Engineer: The target is the toxin CcdB from Rhodobacterales, and the binder is a nanobody.

Target sequence: MQKFDVFKIGADLYLVVQAQHLLDLNTVVLVPILPSDALPPLRPLTIDIQIEGDPYRIRAHMPLTVDAQLLRHLKPVHQLSPEEGQNVMDGLNTILWGL

Starting nanobody: QVQLQESGGGLVQAGGSLRLSCAVSGSGFSIKGMDWYRQAPGKQRELVASLSSGGRTDYADSVKGRFTITRDNAKNTVYLQMNSLKPEDTAVYYCHAYITYYDDPNYLREYWGQGTQVTVSS

This is the structural model for those sequences.
């Protein structure tokens, strides 16, 4: 499991945003990913990406927590590029720090 | 505490149909998604069907077109309609749910039922 891995949990997609050196903890912080047509954009707090050619929207301002055990038997289905990862972190930093 | 209870398993001939039910009991929670998994002898547990809170569904390729997942929100119950059953569908079927509690809405938790046996004879 790596930072910016995308997991499919049931029918829904989630992005790992927890720092890499903290990923052996018992909990993992995620942000939800929805199809682009499921929610309108809320810039700069949403980030648009493509997974296998399909458009998705990351809701960087809506973190949630899961038990790490939920993810350990799953394989990631995608990983963000460094630029996409930075855009997600910018969205999180906007909500946390007002920057 | 949230509890999941499966029902509707049994023995059926190939080509037949079964409807599994999973009732979710408890208070103070919101269901974020519900799934059916199955585990055949000697195999790993596999995802069969998923239903998100927004109504999105997903199916394993091996059951697509034959199985349908639905939910009755008034009863907090999810169903798996299984049509055109094959011997390869023989497994223990598990209900699985993703839940948040109203007093901890940003902590997504998983719950499993105990399973119900489905046996498809040729």
């Amino acid at each position: 499991m790596q930072k910016f891995d995308v997991f499919k949990i049931g029918a829904d997609l989630y992005l790992v945003v927890q720092a890499q050196h903290l990923l052996d903890l018992n909990t993992v912080v995620l942000v939800p990913i929805l199809p682009s047509d499921a929610l309108p954009p809320l810039r700069p707090l949403t980030i648009d990406i493509q997974i296998e050619g399909d458009p998705y929207r990351i809701r960087a301002h809506m973190p949630l927590t899961v038990d790490a055990q939920l993810l350990r038997h799953l394989k990631p289905v995608h990983q963000l590029s460094p630029e996409e990862g930075q855009n997600v972190m910018d969205g999180l930093n906007t909500i946390l720090w007002g920057l | 505490q949230v509890q999941l209870q499966e029902s509707g398993g049994g023995l059926v001939q190939a080509g037949g149909s079964l409807r599994l039910s999973c009732a979710v009991s408890g208070s103070g929670f919101s269901i974020k998604g519900m799934d059916w998994y199955r585990q055949a002898p000697g195999k790993q547990r596999e995802l069969v069907a998923s239903l998100s809170s927004g109504g999105r569904t997903d199916y394993a390729d091996s059951v697509k077109g034959r199985f349908t997942i639905t939910r009755d929100n008034a009863k907090n119950t999810v169903y798996l309609q299984m049509n055109s059953l094959k011997p390869e569908d023989t497994a223990v079927y598990y209900c699985h749910a993703y839940i948040t509690y109203y007093d901890d809405p940003n902590y997504l938790r998983e719950y499993w039922g105990q399973g119900t046996q489905v046996t498809v004879s040729s």

Where is the site?

Analyst: Mostly on target strands and loops: Lys8 to Asp12, the Leu64 to Asp67 strand, and nearby helical Leu70. Numbering is sequential along each chain, not by antibody convention. The structures are modeled, so every binding effect is a prediction.

Engineer: The reference is the best design so far, initially the starting one. In binder CDR3, Asn106 has a backbone hydrogen bond with target Thr65, Tyr107 touches Thr27 and Thr65 and hydrogen-bonds to Asp67, and Glu110 touches Leu70. What is predicted for Asn106Phe/Tyr107Gln/Glu110Val?

Analyst: Decline, and a large one, with no reliable binding geometry. Losing the tyrosine ring may matter, but the replacements can't be separated.

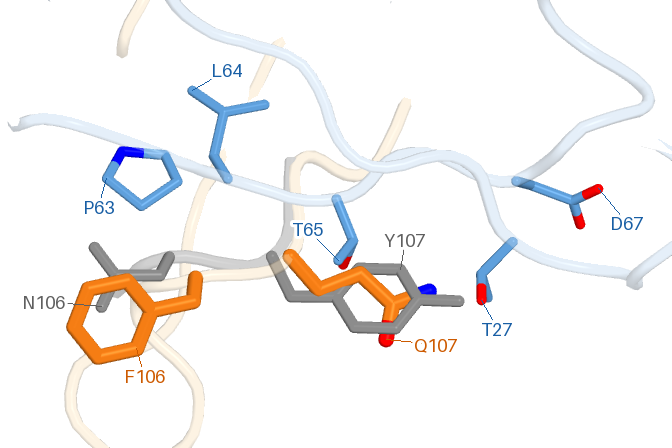
Tyr107Gln and Asn106Phe near target Thr27, Thr65 and Asp67, with old side chains gray, new ones orange and target residues blue. Each close-up shows one of several predicted models, with close polar atoms joined by dashes; only those that persist from model to model count as bonds in the text.

Engineer: Tyr98, also in CDR3, rests against target Ile9 and Leu70 and hydrogen-bonds to Gly10's backbone. Tyr98Asn: keep or toss?

Analyst: Toss; predicted binding is far worse, and the placement uncertain. Asparagine is probably too short to fill in.

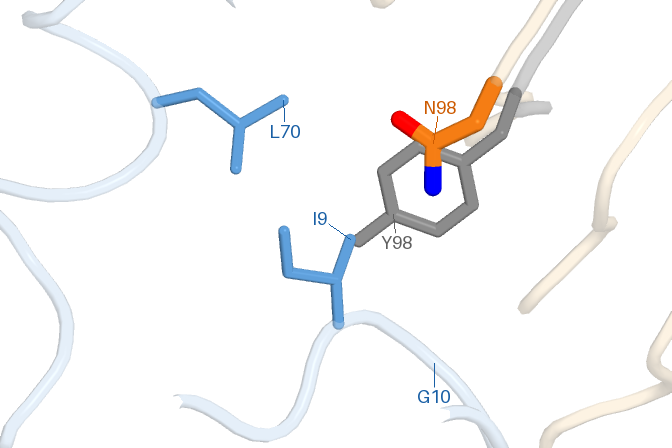
Tyr98Asn near target Ile9, Gly10 and Leu70.

Engineer: In CDR2, Arg56 forms a salt bridge with target Asp12, and Asp58 with target Lys8. Before I order Arg56Met/Asp58Glu, does it hurt binding?

Analyst: Yes, badly in the prediction, with no settled complex. Methionine drops a charge and glutamate shifts one outward; either could contribute.

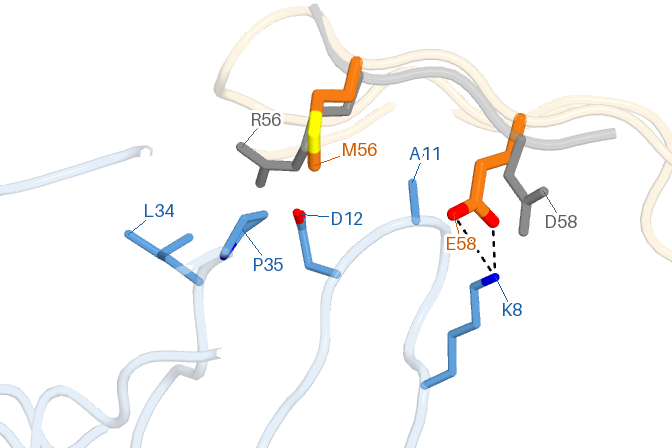
Asp58Glu and Arg56Met near target Lys8 and Asp12.

Engineer: Asp58 pairs with target Lys8, Tyr98 meets Ile9, Gly10 and Leu70, and Asn106 bonds to Thr65. Is Asp58Arg/Tyr98Arg/Asn106Gly worse than the reference?

Analyst: No, it is predicted to be better, and becomes the reference. Arg98 touches Ile9, hydrogen-bonds to its backbone and forms a salt bridge with Asp12. Arg58 bonds to Gly10's backbone but puts positive charge beside Lys8. Gly106 keeps the backbone bond. Binder Leu47 now touches Gly10, and binder Ser50 bonds to Ala11's backbone. The gain may come from this closer hold on the loop.

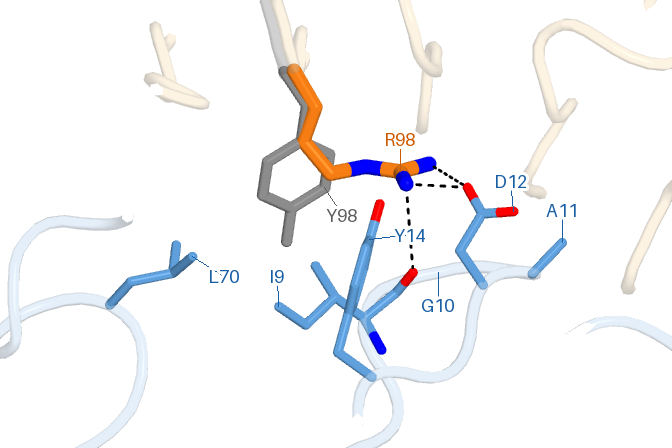
Tyr98Arg near target Ile9, Asp12 and Leu70.

Engineer: Asp35 in CDR1 grazes target Gly10, while Tyr107 lies against Thr27 and Thr65 to Asp67. A verdict on Asp35Glu/Tyr107Glu?

Analyst: Decline, predicted to be steep, without a dependable placement. Glutamate at 107 might repel target Asp67, though it isn't tested alone.

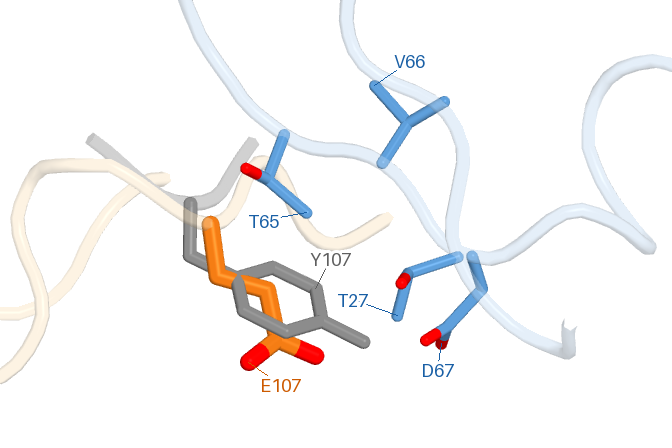
Tyr107Glu, overlaid on the earlier pose, near target Thr65 and Asp67.

Engineer: Arg58 touches target Lys8, Gly10 and Ala11, and Gly106 bonds to Thr65. Keep or toss Arg58Asp/Gly106Asn?

Analyst: Keep as the reference; predicted binding improves. Asp58 restores the Lys8 salt bridge, plausibly relieving repulsion, and Asn106 retains the backbone bond. Only Tyr98Arg now differs from the start, which isolates it as a gain.

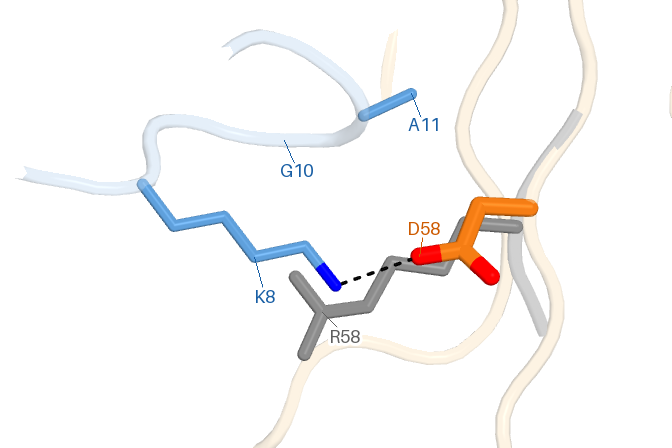
Arg58Asp near target Lys8, Gly10 and Ala11.

Engineer: Leu108 in CDR3 sits against target Leu64 and Val66, its backbone bonded to Thr65. Would Leu108Met hurt binding?

Analyst: No, it is predicted to help, and is carried forward. Met108 keeps those contacts and reaches target Tyr14, although binder Tyr107 loses Thr27. A longer, flexible side chain seems to suit this hydrophobic patch.

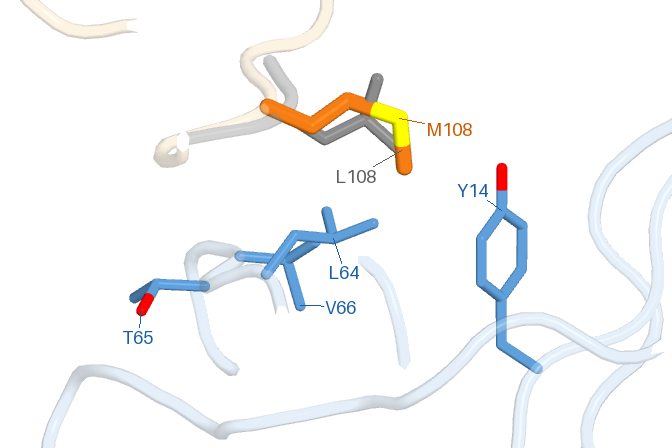
Leu108Met near target Tyr14, Leu64 and Val66.

Engineer: Arg56 meets target Asp12 and Pro35, Tyr107 covers Thr65 to Asp67, and Met108 fills that patch. Is Arg56Lys/Tyr107Ile/Met108Phe worse than the reference?

Analyst: Yes, far worse as modeled, with no trustworthy arrangement. Isoleucine's side chain can't hydrogen-bond to Asp67 and phenylalanine may fit poorly, but neither is isolated.

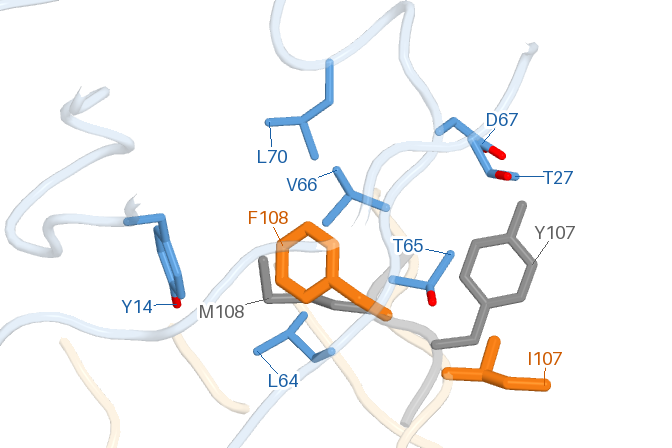
Met108Phe and Tyr107Ile, overlaid on the earlier pose, near target Tyr14, Val66 and Asp67.

Engineer: Asp35 skims target Gly10, while Tyr107 and Met108 lie along the Thr65 strand. Your word for Asp35Ser/Tyr107Thr/Met108Ser?

Analyst: Decline, a large one in the prediction, and the placement is unresolved. Small polar side chains would probably leave that surface uncovered.

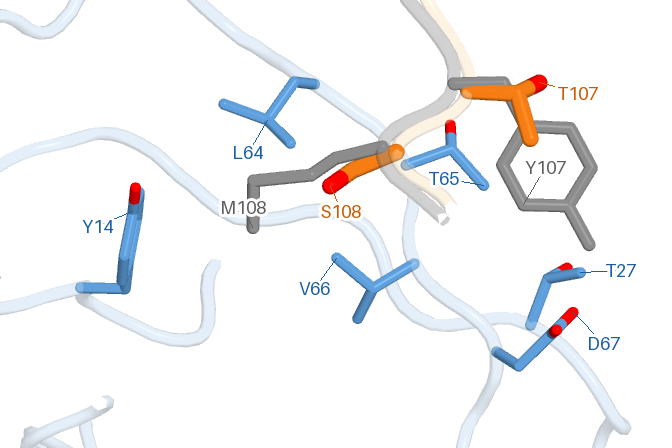
Met108Ser and Tyr107Thr, overlaid on the earlier pose, near target Tyr14, Val66 and Asp67.

Engineer: Asp35 has only that faint contact with target Gly10. Asp35Leu alone: keep or toss?

Analyst: Toss; computed binding worsens sharply, and no convincing complex emerges. The contacts don't explain it. Asp35 may support the binder's own shape, so it could also underlie the earlier losses involving it.

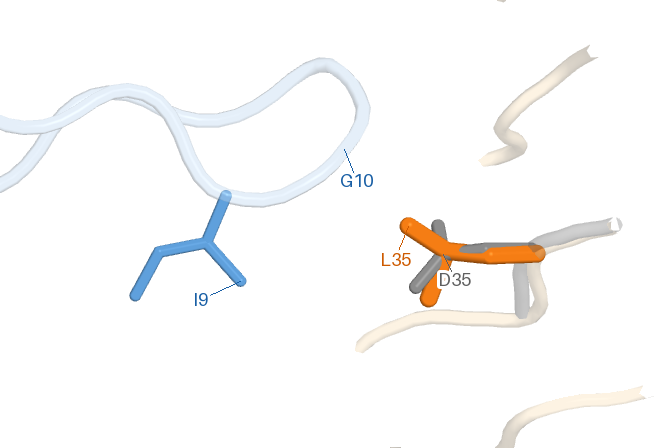
Asp35Leu, overlaid on the earlier pose, near target Ile9 and Gly10.

Engineer: Met108 touches target Tyr14, Leu64 and Val66, and Glu110 touches Leu70. If I order Met108Asn/Glu110Ile, does binding suffer?

Analyst: Yes, heavily in the model, which can't place the binder with confidence. Polar asparagine seems ill suited to the hydrophobic patch, though Ile110 may share the blame.

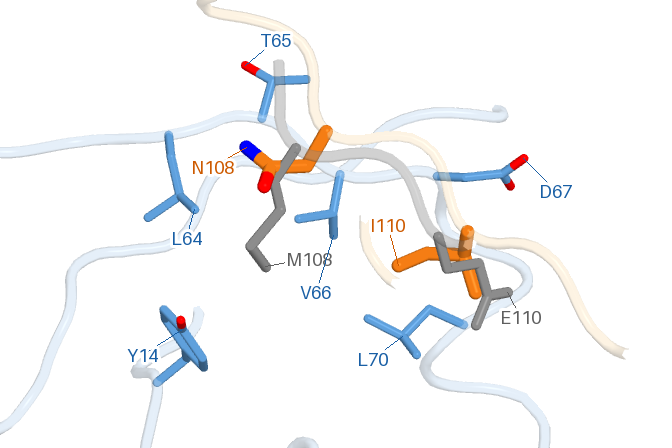
Met108Asn and Glu110Ile near target Tyr14, Leu64, Val66 and Leu70.

Engineer: Ser50 in CDR2 nestles against target Gly10 and Ala11, bonding to Ala11's backbone. Is Ser50Glu worse than the reference?

Analyst: Yes, predicted to be much worse, with no clear docking position. There is probably little room for a long, charged side chain.

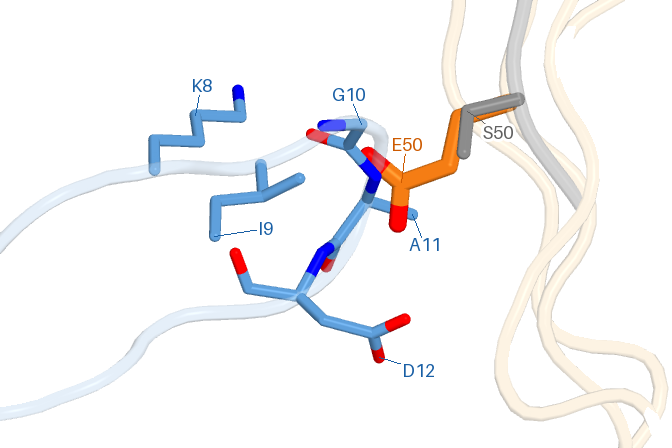
Ser50Glu, overlaid on the earlier pose, near target Gly10, Ala11 and Asp12.

Engineer: Ser52 in CDR2 brushes target Asp12, and Asn106 bonds to Thr65. The effect of Ser52Gly/Asn106Leu?

Analyst: None to speak of in the prediction, so the reference stays. Gly52 skims Ala11 and Asp12. Leu106 keeps the Thr65 bond, as glycine did, since it uses the backbone.

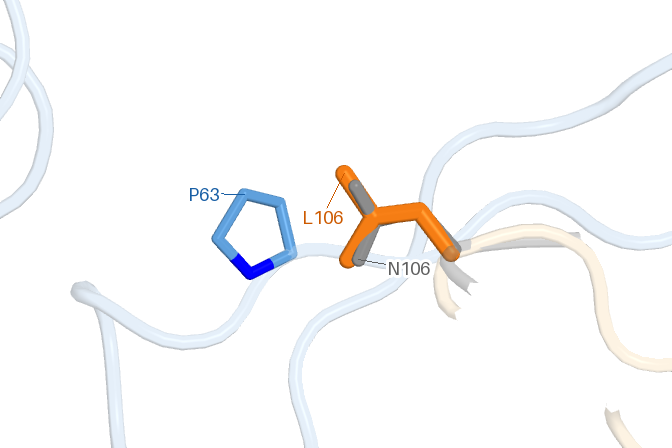
Asn106Leu near target Pro63.

Engineer: Ser52 is again only brushing target Asp12. Keep or toss Ser52Leu?

Analyst: Either; predicted binding is about equal, and the reference stands. Leu52 and binder Leu47 touch Ala11, and binder Tyr37 bonds to Gly10's backbone. But Ser50 loses Gly10 and Asp58 loses its Lys8 salt bridge, so the changes may cancel.

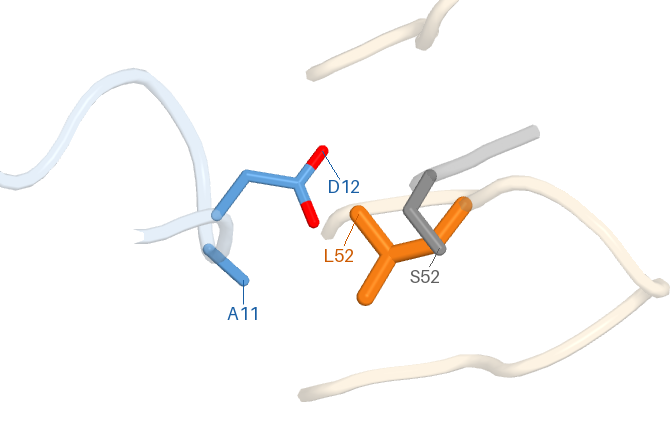
Ser52Leu near target Ala11 and Asp12.

Engineer: Ser50 touches target Gly10 and hydrogen-bonds to Ala11. Does Ser50Asn hurt binding?

Analyst: Yes, the predicted loss is large. Asn50 touches both but loses the hydrogen bond. Binder Leu47 leaves Gly10, Asp58 leaves Ala11, and Arg98 loses its Ile9 bond. Even modest extra bulk seems to push the loop away.

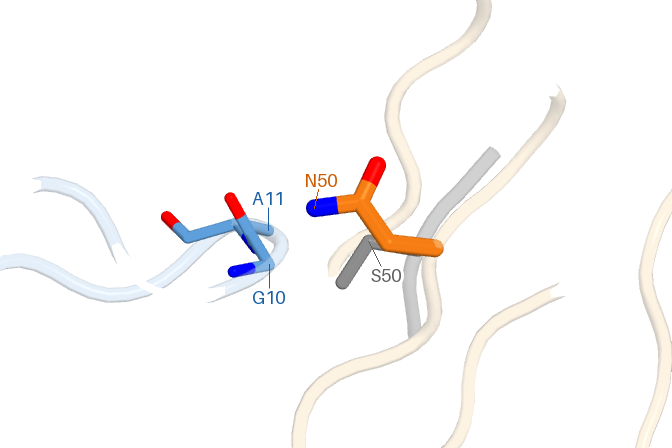
Ser50Asn near target Gly10 and Ala11.

Engineer: Arg98 bonds to target Ile9's backbone and pairs with Asp12. Is Arg98Met worse than the reference?

Analyst: Yes, far worse in the prediction. Met98 touches Ile9 and Leu70 but makes neither polar interaction. Binder Ser50 also loses its Ala11 bond, and Asp58 its Ala11 contact. Hydrophobic contact alone seems insufficient here.

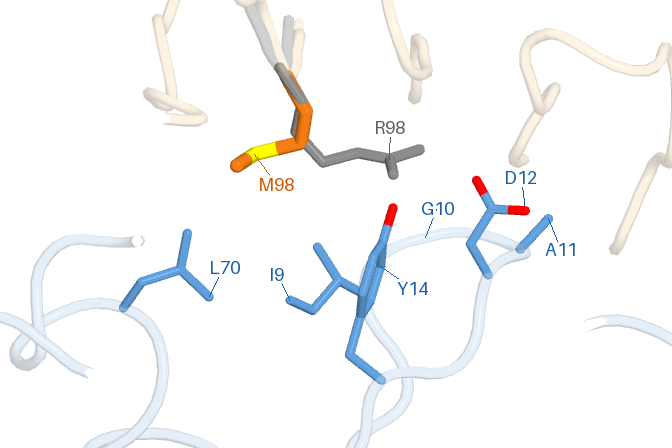
Arg98Met near target Ile9, Asp12 and Leu70.

Engineer: Starting again from Arg98's hold on target Ile9 and Asp12, a verdict on Arg98Asn?

Analyst: Decline, modeled as severe. Asn98 scarcely reaches Ile9 and Leu70, and binder Leu47, Ser50 and Asp58 each lose a hold on the loop. The position apparently needs reach as well as hydrogen bonding.

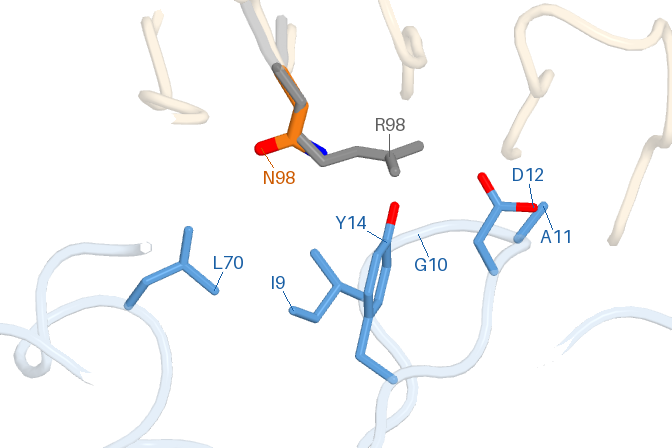
Arg98Asn near target Ile9, Asp12 and Leu70.

Engineer: Thr57 in CDR2 grazes target Ala11. Thr57Tyr: keep or toss?

Analyst: Either; predicted binding hardly moves, and the reference is unchanged. Tyrosine also just grazes Ala11, so its ring probably lies outside the interface.

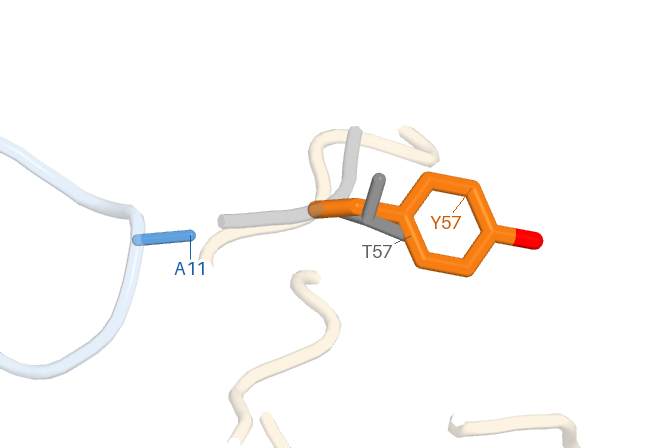
Thr57Tyr near target Ala11.

Engineer: Asp35 skims target Gly10, Arg56 meets Asp12 and Pro35, and Arg98 holds Ile9 and Asp12. Before I order Asp35Val/Arg56Ala/Arg98Lys, does it hurt?

Analyst: Yes, predicted binding suffers greatly, with no credible placement. Both arginines that pair with Asp12 are gone, but Asp35 changes too, so lysine can't be judged alone.

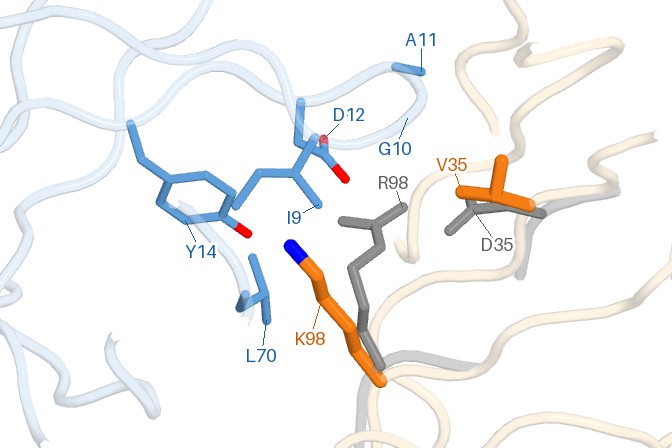
Arg98Lys and Asp35Val, overlaid on the earlier pose, near target Ile9, Gly10 and Asp12.

Engineer: Which design is best overall?

Analyst: Tyr98Arg/Leu108Met. It is predicted to bind far better than the start, with moderate confidence in the interface.

Final sequence: QVQLQESGGGLVQAGGSLRLSCAVSGSGFSIKGMDWYRQAPGKQRELVASLSSGGRTDYADSVKGRFTITRDNAKNTVYLQMNSLKPEDTAVYYCHARITYYDDPNYMREYWGQGTQVTVSS

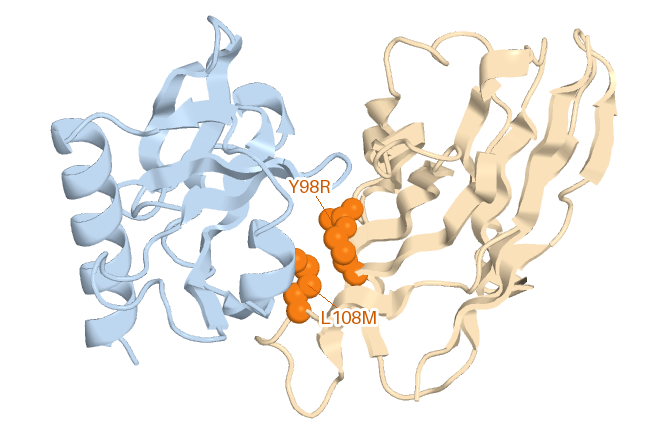
The final complex, with the target pale blue, the binder pale orange and side chains that differ from the start as orange spheres.

Engineer: What does this target want from a binder?

Analyst: Around the target's Gly10 loop, the predictions favor arginine at binder position 98, reaching Ile9's backbone and Asp12, and a small serine at 50. Arg56 and Asp58 complement target Asp12 and Lys8, though neither is tested alone.

Along the target's Thr65 strand, they favor backbone bonds from binder 106 and 108, with flexible, hydrophobic methionine at 108 against Tyr14, Leu64 and Val66. Tyr107 and Glu110 look worth retaining, although they only change alongside other residues. Positions 52, 57 and 106 tolerate some variation.

The predictions argue against bulk at 50, short or purely hydrophobic side chains at 98, and replacing Asp35, however slight its contact with the target.